# Residue replacements in a minibinder for a DUF2513 domain-containing protein

The target was a DUF2513 domain-containing protein.

Target sequence: MAKTNIERFDEMSADILAHLYEAFPVHTGVSPRTAGLAEVEILDYDPVTGTSETAGERDPETDFFEATLAWLVQSGFVLRKDNGHFSCTYVLTSLGLQALKHVPKPSLGSETLGEKLSTATKSGAKEMAKEALNQALSIGMRVLTKSTEL

Starting minibinder sequence: GPSEERKQQLKENIKEYREAHQDNYDFKKEQYELNPIKKTEEFAELLEELYELKEELDKIDPDNIDDFEETYEVVRKIMKDFLRVLLKLQSQ

This is the structural model for those sequences.
Amino acid sequence: MAKTNIERFDEMSADILAHLYEAFPVHTGVSPRTAGLAEVEILDYDPVTGTSETAGERDPETDFFEATLAWLVQSGFVLRKDNGHFSCTYVLTSLGLQALKHVPKPSLGSETLGEKLSTATKSGAKEMAKEALNQALSIGMRVLTKSTEL
Amino acid sequence: GPSEERKQQLKENIKEYREAHQDNYDFKKEQYELNPIKKTEEFAELLEELYELKEELDKIDPDNIDDFEETYEVVRKIMKDFLRVLLKLQSQ
């Protein structure tokens, strides 16, 4: 059975947020390899036109990864910073950090959602990563709703 | 031979590339220095490569290009290697 778009989003978002949680507060790179996808290779560059030539076909999952990352930025979980030309870096926003610092069962321990994401993504425990991600997204949306009340 | 438009475009682009090399080096060095997870041999080697490419590009005077084709090929190689290094660092 093919994965749904929500399932693909959940897996990629979990990888992205775990990566950024581990690096916080340092701005860091995010690429398709963050979600276990192949990266294109630079074959050539034309310094007059400013265009590059890359090897092979672009993985369709790469376009979906970029859409996922863009949504996390647009929705307020992630901040993007351009590094001049040619690259950019990312960091969790206050909303993203607040969501990932949440402890889902404080009577049982102090493990945050961010720590659960980091552990689950490293171990390939996709269902655990999805659960932690969905809780983090729910918390972030609730925080966002509260902050816009006037 | 190359048109005056291509010569002028390369000149302007080399100036932009020098800025981009400096900016990206500074950003990646900061990641390395401030983030313990990034203090690996691989990151350090890529950062050194980035620095070396910046130094090679800085040797090119965009206002005094003697041979367009030679300069074009040197900058082409530098930028190709720069993008390859940046892609590897972006995955760190």
């Amino acid at each position: 059975m093919a994965k749904t778009n929500i399932e693909r989003f959940d897996e990629m978002s979990a990888d992205i947020l775990a990566h950024l949680y581990e690096a916080f507060p340092v701005h860091t790179g995010v690429s398709p390899r963050t979600a276990g996808l192949a990266e294109v290779e630079i074959l050539d560059y034309d310094p007059v036109t400013g265009t590059s030539e890359t090897a092979g076909e672009r993985d369709p999952e790469t376009d979906f990864f970029e859409a996922t990352l863009a949504w996390l930025v647009q929705s307020g979980f992630v901040l993007r910073k351009d590094n001049g030309h040619f690259s950019c870096t990312y960091v969790l926003t206050s909303l993203g950090l607040q969501a990932l610092k949440h402890v889902p069962k404080p009577s049982l321990g102090s493990e945050t959602l961010g720590e659960k994401l980091s552990t689950a993504t490293k171990s390939g425990a996709k269902e655990m990563a999805k659960e932690a991600l969905n809780q983090a997204l729910s918390i972030g949306m609730r925080v966002l709703t509260k902050s816009t009340e006037l | 031979g190359p048109s005056e438009e291509r010569k002028q475009q390369l000149k302007e682009n080399i100036k932009e590339y020098r800025e981009a090399h400096q900016d990206n080096y500074d950003f990646k060095k900061e990641q390395y220095e401030l983030n313990p997870i990034k203090k690996t041999e691989e990151f350090a080697e890529l950062l050194e490569e980035l620095y070396e490419l910046k130094e090679e590009l800085d040797k090119i005077d965009p206002d005094n290009i003697d041979d367009f084709e030679e300069t074009y090929e040197v900058v082409r190689k530098i930028m190709k290697d720069f993008l390859r290094v940046l892609l590897k660092l972006q995955s760190q």

All structures and binding outcomes described here were predicted by a computer model, and none was measured.

## The target's strand and the flanks of the interface

The first round combined Ala44Lys, Lys80Arg and Leu87Gln in the binder, and the predicted effect was positive. Position 44, in the binder's second helix, made no lasting contact with the target as either residue. In the third helix, Lys80 had rested against target Asp44, whereas arginine reached Leu43 as well. Gln87 kept the leucine's contact with target Ile42, added one with Glu39 and formed a hydrogen bond to the backbone of Val40. An amide can bond to exposed backbone as leucine cannot, which may have helped, although the gain could not be assigned to any single replacement. This design became the reference, the best so far and the basis for the next round.

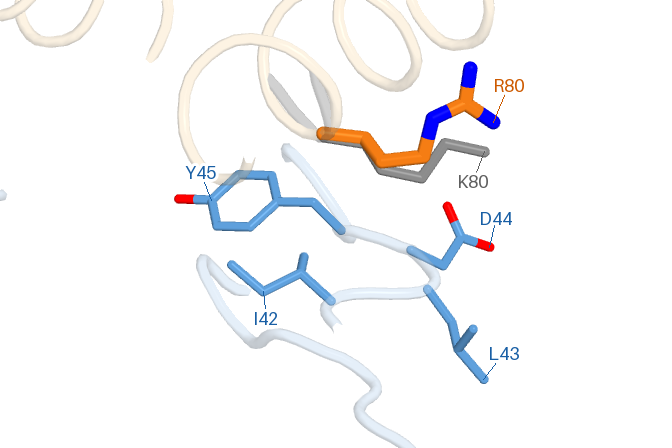
Lys80Arg beside target Ile42, Leu43, Asp44 and Tyr45, with the old side chain in gray, the new one in orange and the target's residues in blue. In every panel, a dashed line is a polar contact in that particular model; only those that persist from model to model count as bonds in the text.

Round two introduced Glu16Met and Asn35Asp, again with a positive predicted effect. Glu16, in the binder's first helix, had only grazed target His85, but methionine lay against both His85 and Phe86. A flexible, nonpolar side chain plausibly suited these rings better than a carboxylate did. Loop position 35 touched target Val26 before and after. The contacts thus pointed toward Met16 without isolating its contribution, and both replacements entered the reference.

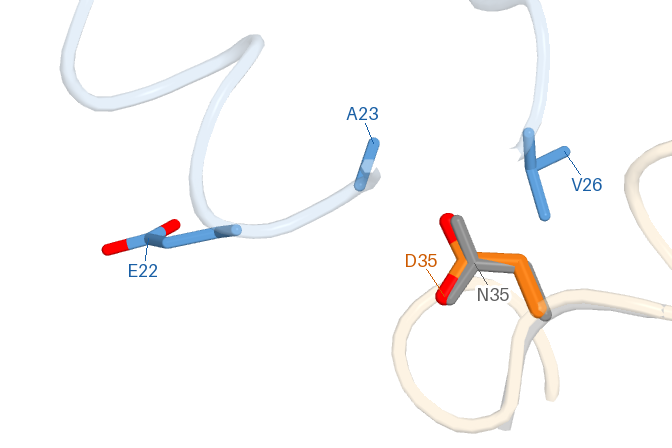
Asn35Asp with target Glu22, Ala23 and Val26.

## The target's loop from Asn83 to Ser87 and its surroundings

For Gln90Glu, tested in round three, the predicted effect was negative. Near the end of the third helix, Gln90 had leaned on target Ser87 and hydrogen bonded to the backbone of Cys88. Glutamate did neither and touched Gly29 instead, while binder residues 31, 34 and 87 lost contacts with target His27, Val26 and Ile42, respectively. The two side chains are almost identical in shape, so the likely cause was the new charge or the loss of the amide's hydrogen bond donor. Gln90 was retained.

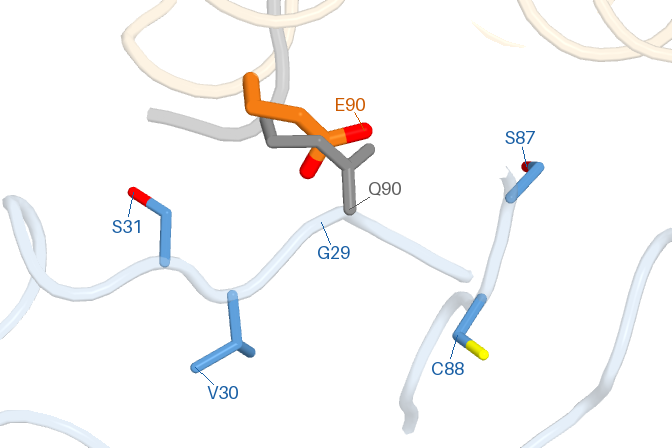
Gln90Glu among target Gly29, Val30, Ser31, Ser87 and Cys88.

Round four tested Phe27Ala, which had a positive predicted effect. The phenylalanine, in the first helix, had contacted target Lys81 and Asn83, and alanine reached only Asn83. Hydrogen bonds appeared elsewhere, however, from binder Gln31 to target Thr28, from Arg84 to the backbone of Leu43 and from Ser91 to Ser31. One interpretation is that the bulky ring had kept the binder from settling against the target. Ala27 was carried into the reference.

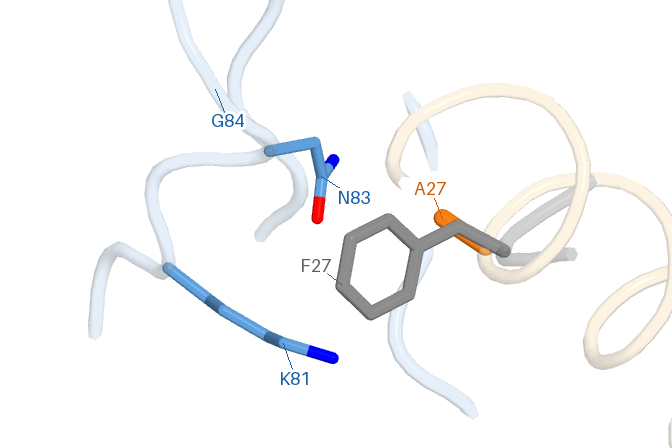
Phe27Ala next to target Lys81, Asn83 and Gly84.

## Polar positions around the rim

The predicted effect of Arg84Leu, in round five, was neutral. From the third helix, arginine had hydrogen bonded to the backbone of target Ile42 and Leu43 while resting against Ile42. Leucine preserved only the nonpolar contact, and binder Leu83 and Gln87 lost touch with Ile42. The arginine's bonds apparently offered little net benefit, perhaps because water could satisfy the same backbone groups. The reference kept Arg84.

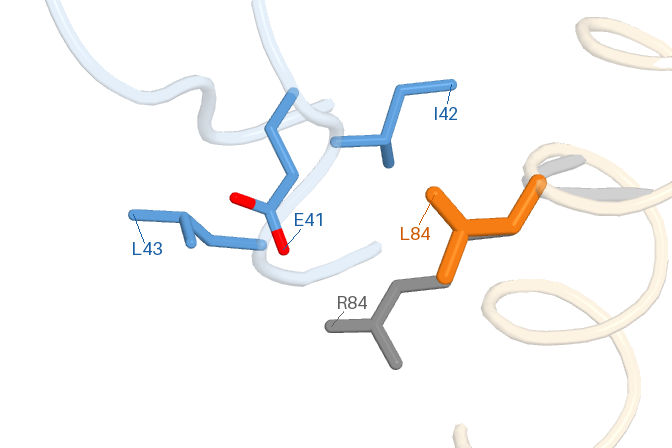
Arg84Leu alongside target Glu41, Ile42 and Leu43.

Asp23Leu followed in round six and likewise had a negligible predicted effect. Asp23, in the first helix, had sat at the very edge of contact with target Asn83 and Gly84. Leucine met Asn83 more fully, but binder Ala27 lost its contact with that residue and Gln31 lost its hydrogen bond to target Thr28. Added nonpolar surface seemed to bring little beside this polar loop, and the replacement was dropped.

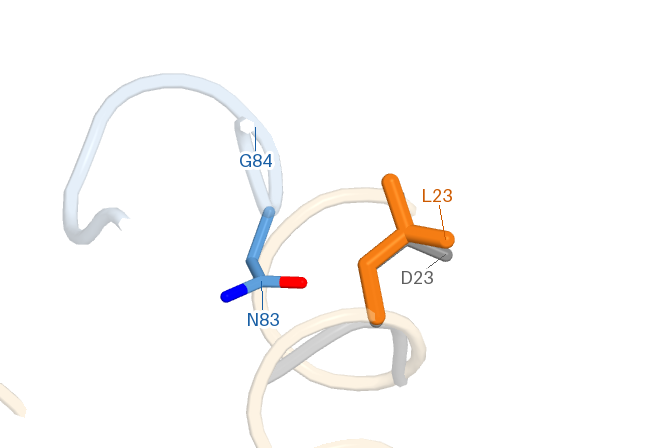
Asp23Leu near target Asn83 and Gly84.

Round seven reversed a charge in the first helix with Lys28Glu, and the predicted effect was neutral. Lysine had brushed target Gly29 and Thr89, while glutamate brushed Ser87. Around it, the hydrogen bond to target Ser87 passed from binder Asn24 to Gln90, Asn24 gained a backbone bond with Asn83, and Met16 and Phe82 drew away from target Phe86. Position 28 was probably too peripheral for its charge to matter, and the lysine stayed.

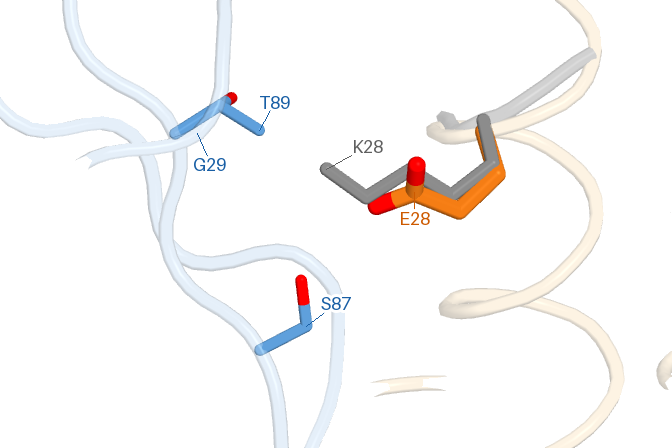
Lys28Glu with target Gly29, Ser87 and Thr89.

No appreciable predicted effect came from Ser91Arg in round eight. The serine, at the tip of the third helix, had hydrogen bonded to target Ser31 and Glu39 and touched Arg33. Arginine exchanged those bonds for a salt bridge with Glu39, but it also brought its positive charge close to that of Arg33. Attraction and repulsion may have roughly cancelled, and the reference was left unchanged.

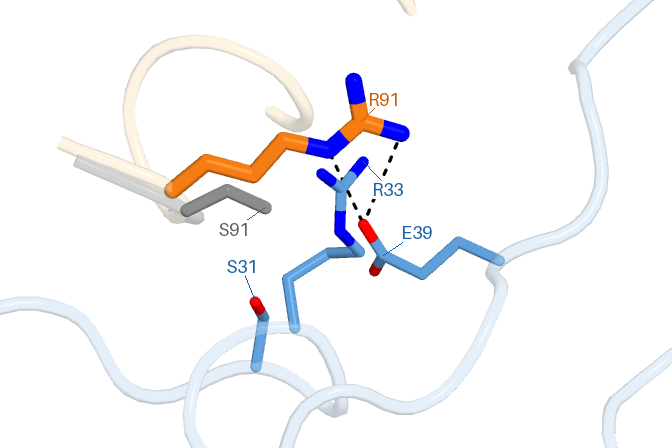
Ser91Arg facing target Ser31, Arg33 and Glu39.

In round nine, Asp23Met and Arg76Gln together had a neutral predicted effect. Methionine made fuller contact with target Asn83 and Gly84 than aspartate had, and the bond from binder Gln31 to target Thr28 again disappeared. In the third helix, Gln76 kept the arginine's contacts with target Asp44 and Pro47, but traded the salt bridge with Asp44 for a hydrogen bond to the backbone of Tyr45. The salt bridge therefore looked replaceable, although the two replacements could have offset each other. Neither was adopted.

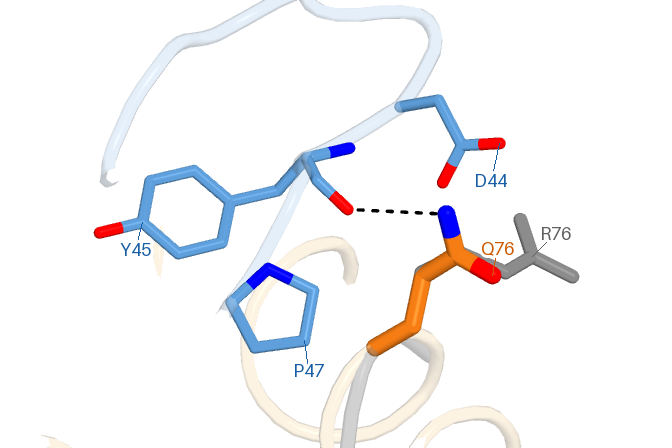
Arg76Gln beside target Asp44, Tyr45 and Pro47.

## Target Phe86, Ile42 and the loop around Thr28

Round ten made the binder replacement Leu86Phe, whose predicted effect was negative. The leucine, in the third helix, had fitted against target Phe86 and Ser87, whereas the new ring touched only Ser87. Binder Met16 also lost contact with target Phe86, Gln87 with Ile42 and Gln90 with Ser87. The larger, more rigid side chain probably could not occupy the leucine's space and disturbed its neighbors. Leu86 remained in the reference.

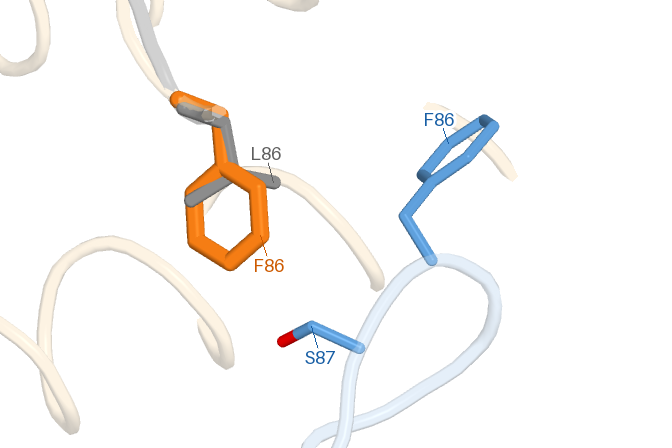
Binder Leu86Phe with the target's Phe86 and Ser87.

With Lys28Gln, in round eleven, the predicted effect was negligible. The lysine's marginal contacts with target Gly29 and Thr89 vanished, and glutamine formed no persistent ones of its own. Positive, negative and uncharged residues had now performed alike here, consistent with a position that contributed little to the interface. Lys28 was kept.

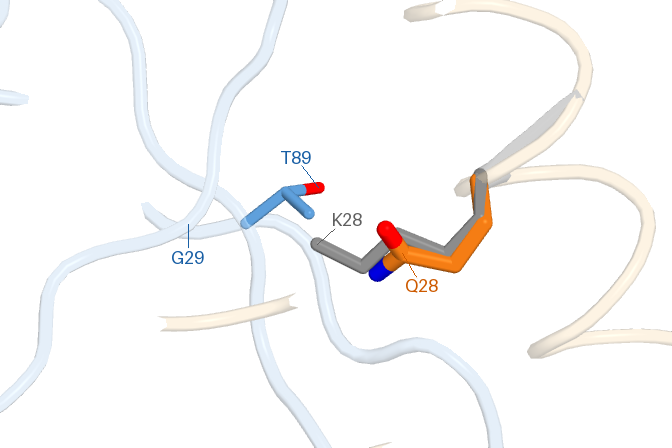
Lys28Gln near target Gly29 and Thr89.

Arg84Val, in round twelve, was also neutral in its predicted effect. Like leucine before it, valine gave up the hydrogen bonds to the backbone of target Ile42 and Leu43 while staying against Ile42. Contact with that isoleucine, shared by all three residues, may have been all this position needed to supply. The reference again retained arginine.

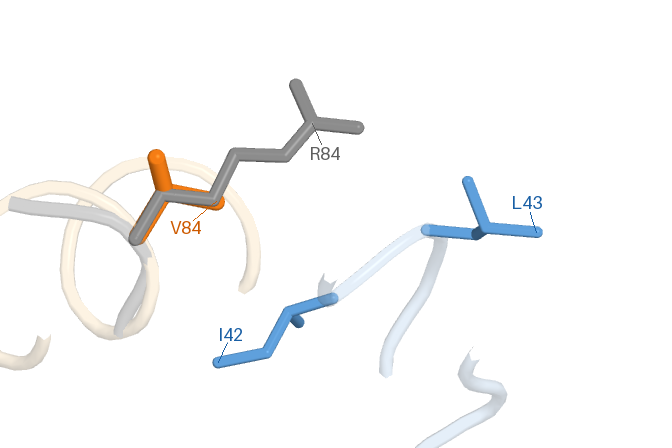
Arg84Val against target Ile42 and Leu43.

A negative predicted effect followed Gln31Arg in round thirteen. Gln31, in the first helix, had touched target Thr28 and hydrogen bonded to it. Arginine kept both interactions and also reached Val26, while binder Leu86 lost contact with target Ser87. These contacts did not clearly explain the decline, though a longer, charged side chain may have been harder to accommodate against this loop. The replacement was discarded.

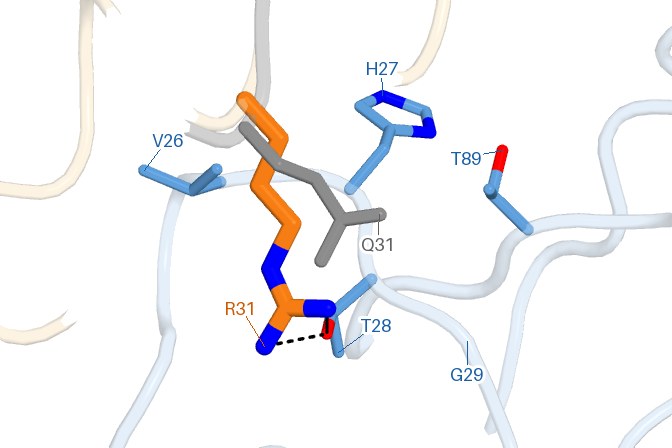
Gln31Arg among target Val26, His27, Thr28, Gly29 and Thr89.

## The first helix against target Tyr45, Pro47 and Val48

Round fourteen combined Leu10Ile, Met16Leu and Tyr17Arg, and the predicted effect was strongly negative. Leu10 had covered target Pro47 and Val48, but isoleucine only skimmed Val48. Leu16 lost the methionine's hold on target His85 and Phe86. Tyr17 had lain against target Tyr45, Pro47 and Phe86, hydrogen bonding to Tyr45 and to the backbone of Pro47. Arginine kept the bond to Tyr45 and touched His85 and Phe86, but lost the close fit against Tyr45 and both interactions with Pro47.

Binder Asn13 and Met79 gained contact with target Pro47, while Ala27, Gln31 and Tyr72 each lost an interaction. Placing a charge where an aromatic ring had filled a largely nonpolar site was a plausible cause of the decline, but all three positions lost contacts and none could be blamed alone. The reference stood.

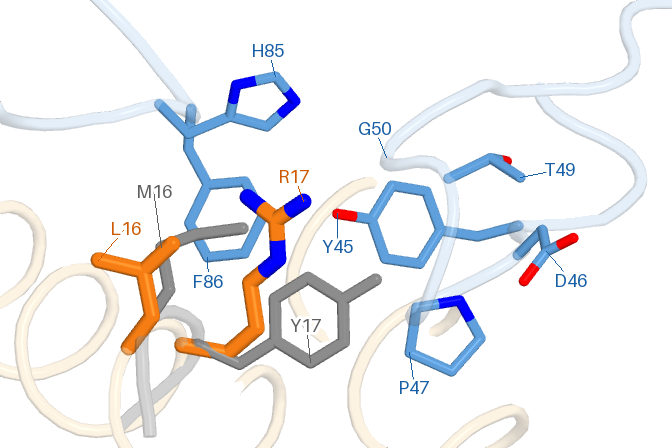
Tyr17Arg and Met16Leu with target Tyr45, Asp46, Pro47, Thr49, Gly50, His85 and Phe86.

Round fifteen tested Gln9Asn, with essentially no predicted effect. Gln9 had rested against target Val48, which the shorter asparagine scarcely reached. Binder Arg6, Leu10 and Tyr72 also contacted that valine, which may explain why the loss was tolerated. The replacement was not taken up.

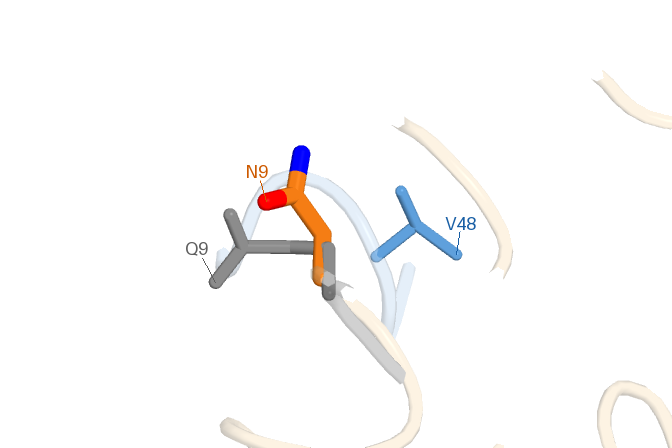
Gln9Asn beside target Val48.

## The resulting design and the target's preferences

The best design was the reference established in round four, carrying Glu16Met, Phe27Ala, Asn35Asp, Ala44Lys, Lys80Arg and Leu87Gln. Its predicted binding was far better than that of the starting design, and its interface was modelled with confidence.

Final sequence: GPSEERKQQLKENIKMYREAHQDNYDAKKEQYELDPIKKTEEFKELLEELYELKEELDKIDPDNIDDFEETYEVVRKIMRDFLRVLQKLQSQ

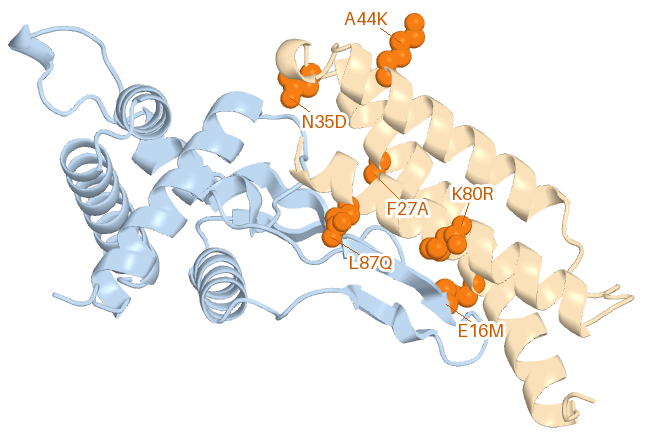
The whole final complex, with the target in pale blue, the binder in pale orange and side chains that differ from the start as orange spheres.

The predictions favored a close, largely nonpolar fit around target Tyr45, Pro47, Val48 and Phe86. In the binder, this meant leucine at 10, methionine at 16, a tyrosine able to hydrogen bond at 17, and leucine rather than phenylalanine at 86. Ala20, Tyr72, Val75, Met79, Phe82 and Leu83 completed this surface, and Asn13 and Asn24 added hydrogen bonds, although none of these was varied.

Around that core, the predictions favored a small residue at binder position 27 and uncharged amides at 31 and 90, facing target Thr28 and Cys88. Arg80 and Gln87 accompanied a gain along the target's strand but were never tested separately. Positions 9, 23, 28, 84 and 91 tolerated the alternatives tried, as did 76 in a paired replacement. The changes to avoid, according to the predictions, were aromatic bulk at 27 or 86, arginine at 31, glutamate at 90, and the combination of Ile10, Leu16 and Arg17.